Q: What surface of the target does this binder cover?

A: The target is a response regulator receiver protein from Herpetosiphon. The binder, a nanobody, covers one face of a helix and the neighbouring strand, where a hydrophobic patch is bordered by charged and polar residues. All structures and binding outcomes here are computational estimates, and none has been measured.

Q: The target sequence is: MLKSKEAGIATLVVIEDQPDTLLIIRSTLHQQGHQLHFFPNGRVATAQAVQALHPALILLDVQLPDQSGFDLIGSLRSIAPCIALTGFSDMSIVERAKALGFFGFLGKPIRPAYFPQQISRLLAGEAVWEHTWAGDVPVPIFS

The starting nanobody is: EVQLVESGGGVVQPGGSLRLSCVASRITFRLPFMAWYRQTPGNQRDWLATITSSGLTGYADSVKGRFTVSRDNAKNTVYLQMNSLRPEDTALYYCRDEWTDYWGQGTLVTVSS

Backbone model:
């Protein structure tokens, strides 16, 4: 379909409570042409508020201060593909994200050299499940 | 219910400077995630610069090195210092609270010889 090619209406929602992380996302993606909408928590990022934006992807930090992002996926996954965003190293977290219906999984820290391609692949319908191993390059979690 | 009011726009020659201000009202302190955008007729609003409550800043490539975002928390004000202005910087400039998606009404900057 045309989701990744919809100039000016390709909307990404990011639910993340750290403004500095959001600035990195903004700076890294500014030339890609995406419309970015940021929410600090699940209380503000209601299913209704998110649905009204018609997002192509929802990036969801699973380590939010008020509730786990795992608690939010149930209402959000019917709106758009949800991508787990976390600084985890535990495969049990990855397996839980998959079981709960996340479409993708991106490990923190966000790597500016790779993040635009990860987003482009997700928008093209590829289920991207990658983490930053100790070597700084995102690698697939599953073969 | 946040209100954002931009000011400081005007007409300036190429190479000149302007300082824009964005005053926030109906919020008692801290604006954790504030940005400047600009818009030319027929186009979408382009992101220019962001400043966080910690003072971290980021810039679009087109303005990096020429524009500086700063903030005065005591005055609930965010600034955009624009130097070395070019005709292509002519636009309506907006400030935005990125977390609440509130926009100001905009202030017009015209760079012409």
């Amino acid at each position: 379909m045309l989701k990744s090619k919809e100039a000016g209406i390709a909307t990404l929602v990011v639910i993340e409570d750290q403004p500095d992380t959001l600035l990195i996302i903004r700076s890294t993606l500014h030339q890609q042409g995406h419309q970015l909408h940021f929410f600090p928590n699940g209380r503000v990022a209601t299913a209704q508020a998110v649905q009204a934006l018609h997002p192509a992807l929802i990036l969801l930090d699973v380590q939010l201060p008020d509730q786990s992002g795992f608690d939010l996926i149930g209402s959000l996954r019917s709106i758009a593909p949800c991508i787990a965003l976390t600084g985890f190293s535990d495969m049990s977290i990855v397996e839980r994200a998959k079981a709960l219906g996340f479409f993708g999984f991106l490990g923190k820290p966000i790597r500016p050299a790779y993040f635009p391609q990860q987003i482009s692949r997700l928008l093209a319908g590829e289920a991207v499940w990658e983490h930053t191993w100790a070597g700084d390059v995102p690698v697939p979690i599953f073969s | 219910e946040v209100q954002l009011v931009e000011s400081g726009g005007g007409v300036v020659q190429p190479g000149g400077s302007l300082r824009l201000s964005c005053v926030a009202s109906r919020i008692t302190f801290r604006l954790p995630f504030m940005a400047w955008y600009r818009q030319t007729p027929g186009n979408q609003r382009d992101w220019l610069a962001t400043i966080t409550s910690s003072g971290l800043t980021g810039y679009a490539d087109s303005v990096k090195g020429r524009f500086t975002v700063s903030r005065d928390n005591a005055k609930n004000t965010v600034y955009l210092q624009m130097n070395s202005l070019r005709p292509e910087d002519t636009a309506l400039y907006y400030c935005r609270d990125e977390w609440t998606d509130y926009w100001g009404q905009g202030t017009l900057v015209t760079v012409s010889s």

With each chain numbered sequentially, without an antibody scheme, how do they meet?

A: The binder's Phe33 in CDR1 and Trp99 in CDR3 both rest on target Leu22 and Phe38. CDR2 covers target Pro19, Asp20 and Leu23, while binder Tyr37, Trp47 and Glu98 surround target Arg26. This design is the first incumbent, the running best on which each round builds.

Q: What does p.Phe33Tyr do to the nanobody?

A: Predicted affinity falls sharply. Phe33 lies against target Leu22, Leu23 and Phe38, whereas the tyrosine variant has no reliable placement. The added hydroxyl may be hard to accommodate among those nonpolar side chains.

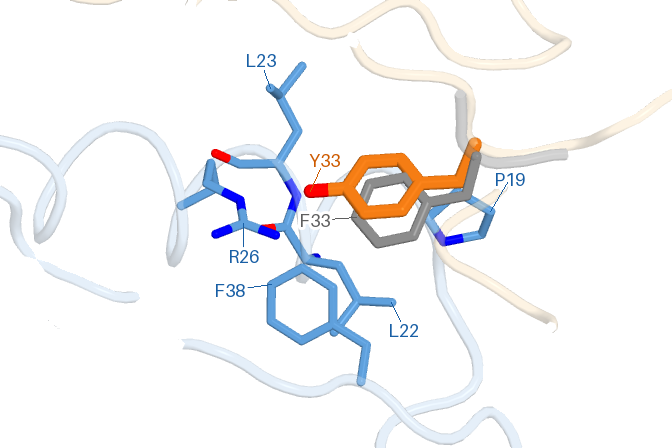
Close-up of p.Phe33Tyr, with the old side chain gray, the new one orange, and target residues including Leu22, Leu23 and Phe38 blue. Here and below, any dashes link polar atoms that lie close in one sampled model; some don't hold up in repeat predictions, and the text doesn't count them.

Q: And p.Trp99Phe, in CDR3?

A: Predicted affinity increases, making this the incumbent. The smaller ring gives up target Asp17 and Pro19, keeps Leu22, Phe38 and Pro40, and gains Phe39. It seems to sit more snugly against the strand.

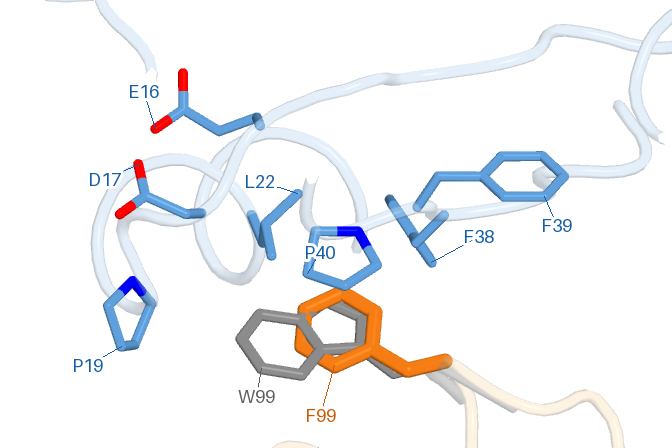
The p.Trp99Phe substitution beside target Leu22, Phe38, Phe39 and Pro40.

Q: How does p.Leu56Lys in CDR2 fare?

A: Predicted affinity is essentially unchanged, so leucine stays. Lysine keeps the contact with target Asp20 and adds a salt bridge to it. The cost of pulling water away from both charges may cancel their attraction.

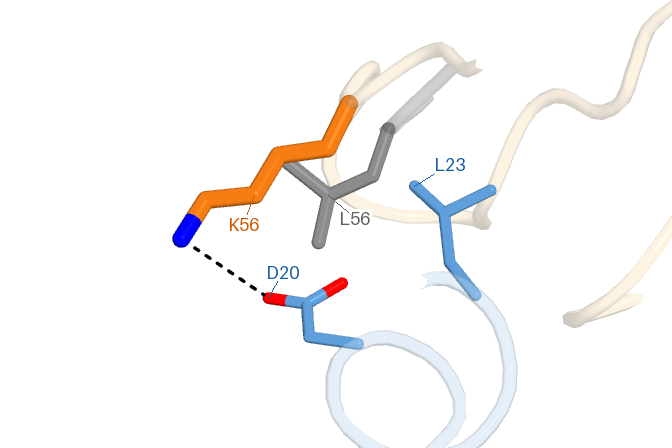
The p.Leu56Lys substitution beside target Asp20 and Leu23.

Q: What about p.Phe99Leu?

A: It is predicted to diminish binding and is dropped. Leucine still reaches target Phe38 but loses Leu22, Phe39 and Pro40, suggesting that it takes a broad, flat ring to span this patch.

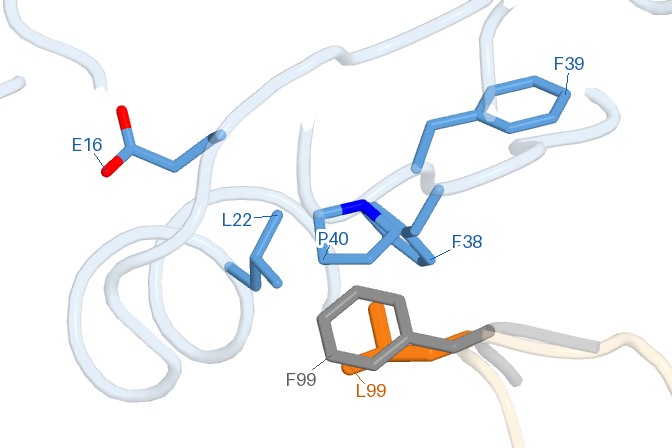
The p.Phe99Leu substitution with target Leu22, Phe38, Phe39 and Pro40.

Q: And p.Gly58Ile, in CDR2?

A: Predicted affinity decreases greatly. Gly58 only grazes target Leu23 and Ser27, and with isoleucine no dependable complex emerges. There may be no room for a branched side chain, or the binder may need glycine's backbone flexibility.

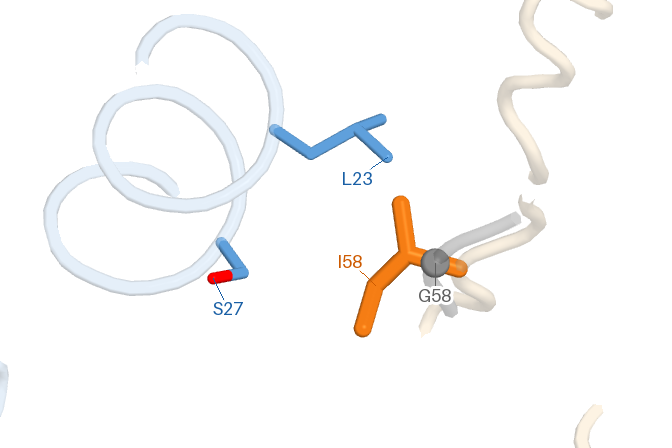
The p.Gly58Ile substitution near target Leu23 and Ser27.

Q: What happens with p.Gly58Tyr/p.Phe99Leu?

A: The pair is expected to reduce affinity severely. Its position on the target is too uncertain to assign contacts. Leu99 is already unfavorable alone, and a ring replacing the binder's Gly58 plausibly adds crowding.

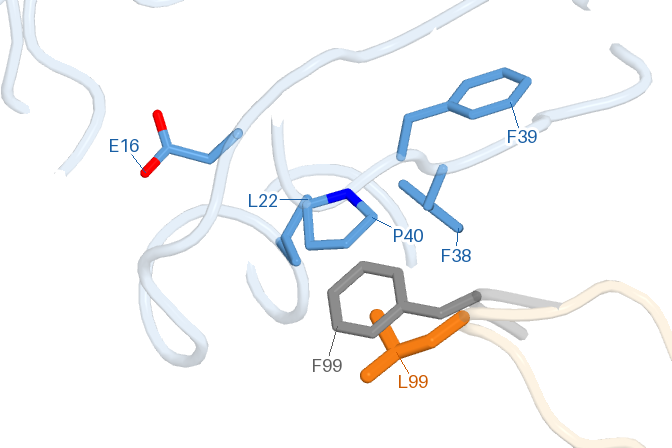
The p.Phe99Leu substitution near target Leu22 and Phe38, with the variant overlaid on the earlier design's pose.

Q: What does p.Glu98Tyr in CDR3 do?

A: Predicted affinity falls steeply. Glu98 forms a salt bridge with target Arg26 and touches Phe38, while the variant cannot be placed with confidence. Losing the negative charge may matter especially because the binder's own Arg96 sits close to that target arginine.

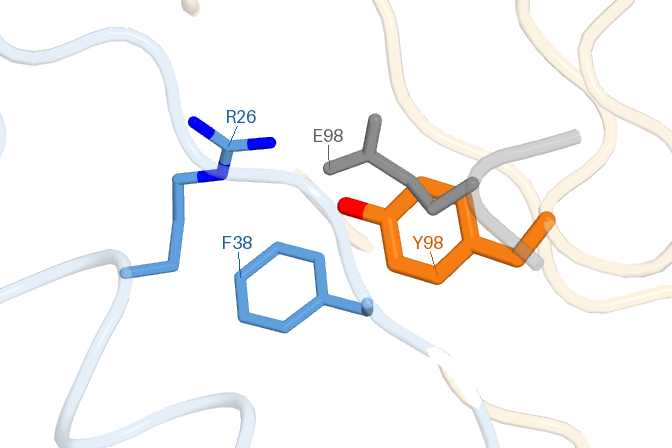
The p.Glu98Tyr variant overlaid on the earlier design's pose, with target Arg26 and Phe38.

Q: And p.Asp101Glu, further along that loop?

A: This is predicted to boost binding and joins Phe99 in the incumbent. Aspartate has no consistent partner, but glutamate hydrogen-bonds to target His37. The extra methylene apparently brings the same charged group within reach.

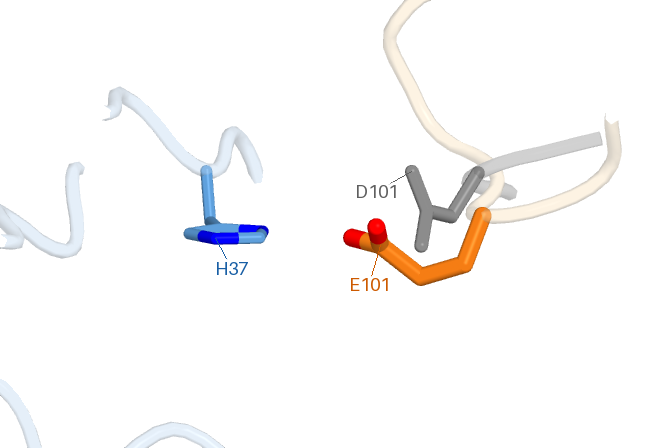
The p.Asp101Glu substitution beside target His37.

Q: How does the round with p.Pro32Lys/p.Phe33Ala in CDR1 go?

A: There is a large decrease in predicted affinity. In the incumbent, Pro32 brushes target Pro19 and Phe33 meets target Leu22 and Phe38. The variant finds no convincing arrangement, and this round cannot separate the two substitutions.

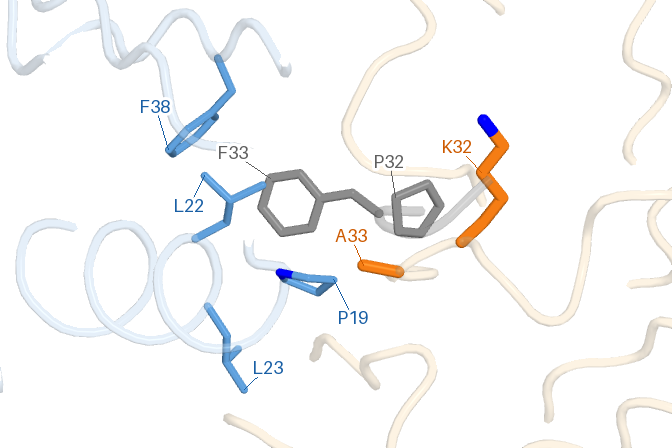
The p.Pro32Lys/p.Phe33Ala substitutions with target Pro19, Leu22, Leu23 and Phe38.

Q: What about p.Pro32Lys alone?

A: Predicted affinity decreases, though less than for the pair. Lysine skims target Pro19 just as proline does. Binder Phe33 even gains contact with target Pro19 and Leu23, and binder Thr52 hydrogen-bonds to target Asp20. The contacts therefore do not explain the loss; perhaps proline's rigidity helps shape the loop.

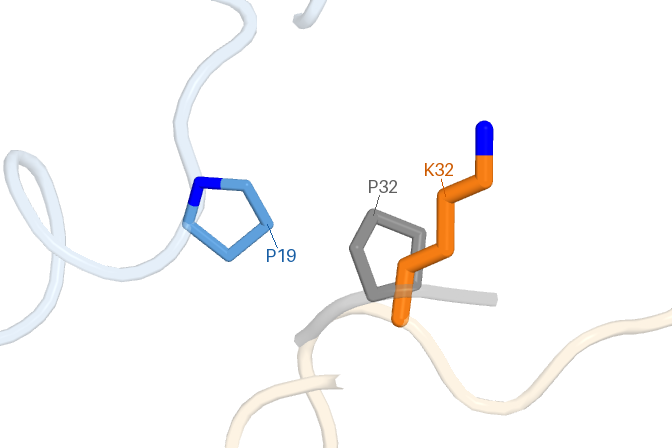
The p.Pro32Lys substitution beside target Pro19.

Q: How does p.Phe33Tyr fare on the current incumbent?

A: Again it is predicted to diminish binding greatly. This time the ring keeps target Leu22 and Phe38 and adds Leu23, with hydrogen bonds to the backbone of both leucines. Those gains do not account for the outcome, but burying a hydroxyl against a helix may cost more than the bonds repay.

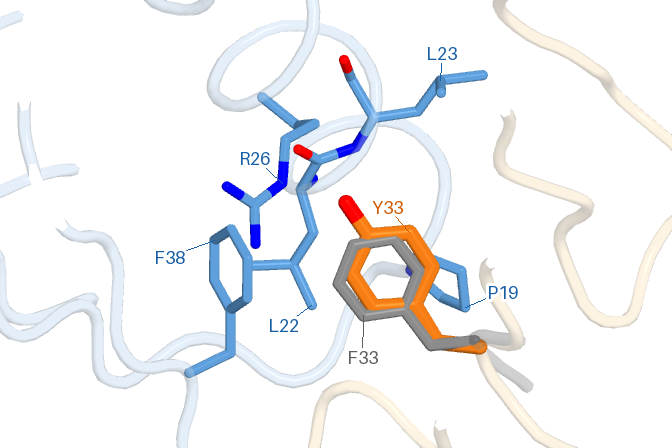
The p.Phe33Tyr substitution among target Leu22, Leu23, Arg26 and Phe38.

Q: And p.Phe33Ala/p.Phe99Tyr?

A: Predicted affinity rises, and both are carried forward. Ala33 keeps target Leu22 but loses Phe38. Tyr99 retains the contacts of the previous ring and adds a hydrogen bond to the backbone of target Glu16. Elsewhere, binder Thr52 gains a hydrogen bond to target Asp20, while binder Leu56 and Glu98 settle against target Leu23 and Leu22, respectively. Shrinking one side chain may let its neighbours seat more closely, but neither substitution can be credited alone.

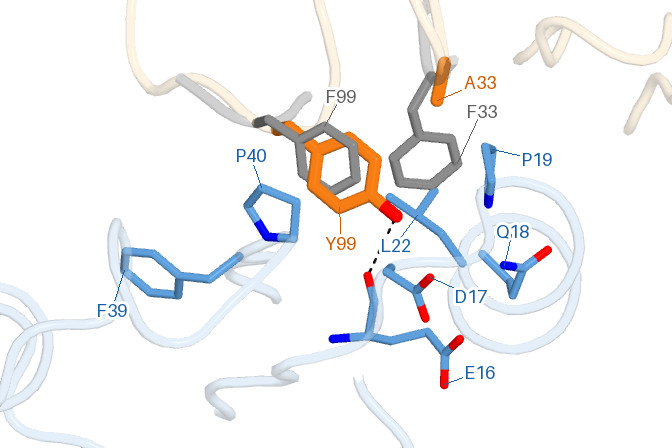
The p.Phe33Ala/p.Phe99Tyr substitutions with target Glu16, Leu22, Phe39 and Pro40.

Q: What follows from p.Ala33Ile/p.Gly58Leu?

A: Predicted affinity falls far below the incumbent's. Ala33 touches target Leu22 and Gly58 lies near target Leu23 and Ser27, but their replacements yield no trustworthy complex. Added bulk at either site could hold the binder off the helix.

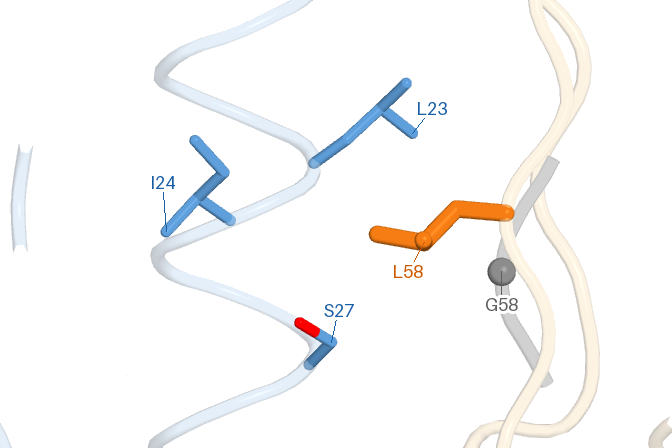
The p.Gly58Leu substitution near target Leu23, Ile24 and Ser27.

Q: And p.Arg30Asn, in CDR1?

A: Predicted affinity holds about level, so the incumbent stands. Neither residue makes lasting contact with the target, which probably explains why removing the charge matters so little.

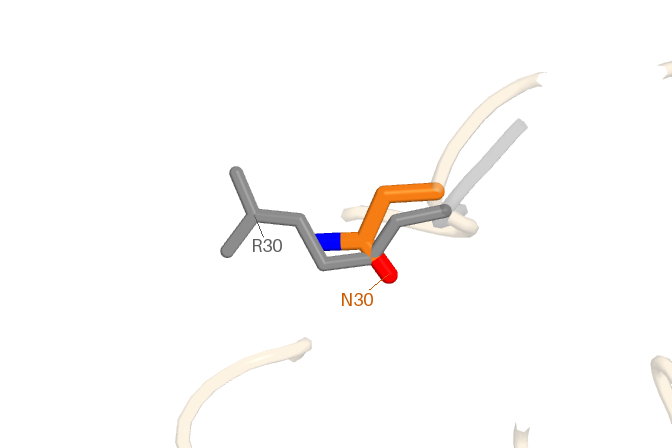
The p.Arg30Asn substitution, with no target residue close enough to draw.

Q: What does p.Tyr99Val do?

A: It is expected to reduce affinity drastically, and no secure binding orientation emerges. Valine is probably too short to cover target Leu22, Phe38, Phe39 and Pro40 as tyrosine does, and it has no hydroxyl to offer the backbone of target Glu16.

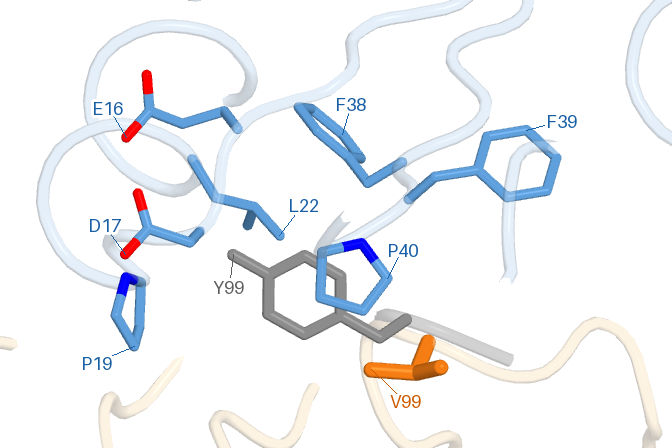
The p.Tyr99Val variant overlaid on the earlier design's pose, with target Glu16, Leu22, Phe38 and Pro40.

Q: How about p.Leu56Gln/p.Gly58Ile?

A: Predicted affinity decreases sharply. Leu56 rests on target Asp20 and Leu23 in the incumbent, but the variant's contacts cannot be read reliably. Ile58 alone is strongly unfavorable in an earlier round, so it may suffice here, leaving glutamine's effect unknown.

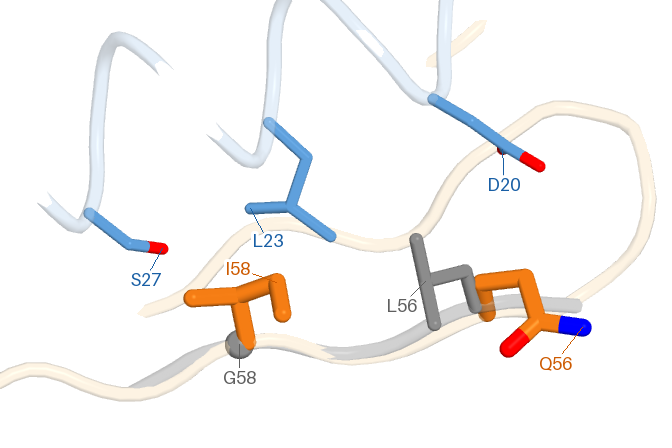
The p.Leu56Gln/p.Gly58Ile variant overlaid on the earlier design's pose, with target Asp20, Leu23 and Ser27.

Q: And p.Gly58Arg/p.Tyr99Ile?

A: Together they are predicted to diminish binding severely, and the complex is left poorly defined. The binder loses its ring against the target strand and gains a long, charged side chain beside the helix. Either change could be responsible.

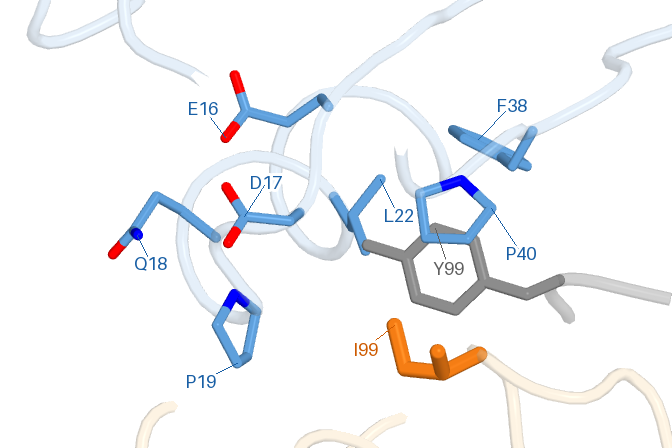
The p.Tyr99Ile substitution near target Glu16, Leu22, Phe38 and Pro40.

Q: What happens with p.Pro32Leu?

A: Predicted affinity falls, so proline stays. Both residues lean on target Pro19, so the contacts offer no explanation. As with lysine here, the loss may reflect a less constrained CDR1 backbone.

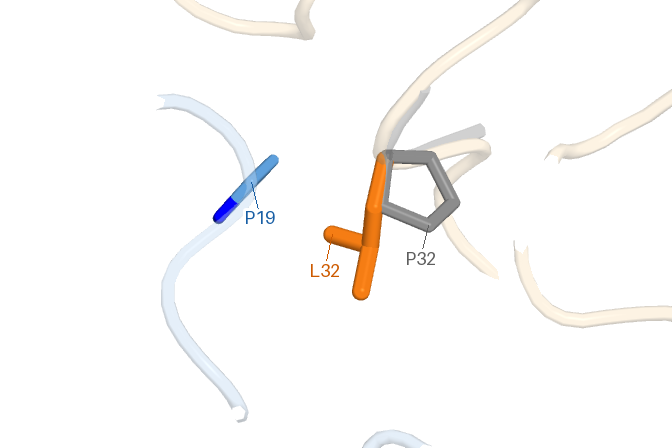
The p.Pro32Leu substitution beside target Pro19.

Q: Which design is best overall?

A: The one carrying p.Phe33Ala/p.Trp99Tyr/p.Asp101Glu. Together these are expected to enhance affinity greatly over the start, and the interface is confidently predicted.

Its sequence is: EVQLVESGGGVVQPGGSLRLSCVASRITFRLPAMAWYRQTPGNQRDWLATITSSGLTGYADSVKGRFTVSRDNAKNTVYLQMNSLRPEDTALYYCRDEYTEYWGQGTLVTVSS

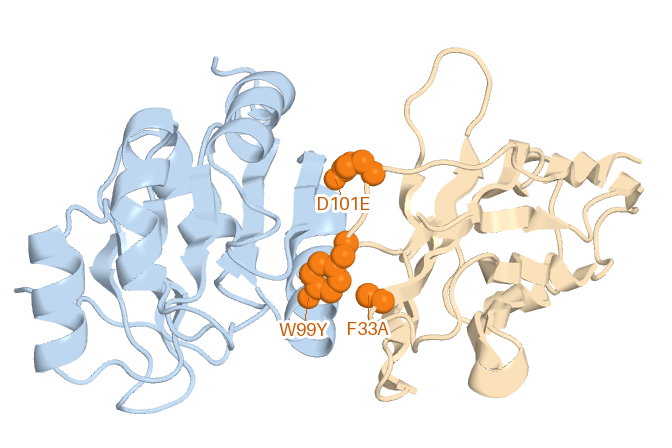
The whole final complex, with the target pale blue, the binder pale orange, and side chains that differ from the start as orange spheres.

Q: What does this target want from a binder?

A: The predictions favor an aromatic ring at binder position 99, covering target Leu22 and Phe38 through Pro40. Phenylalanine outperforms tryptophan, and tyrosine paired with Ala33 does best. They also favor glutamate at 98 for target Arg26 and at 101 for target His37. Around these, binder Thr52 and Ser54 hydrogen-bond to target Asp20, while framework Tyr37 and Trp47 flank target Arg26.

The predictions also favor keeping the binder's Pro32 and Gly58, and avoiding aliphatic residues at 99 and tyrosine at 33 or 98. An extra salt bridge or hydrogen bond does not by itself raise predicted affinity on this surface.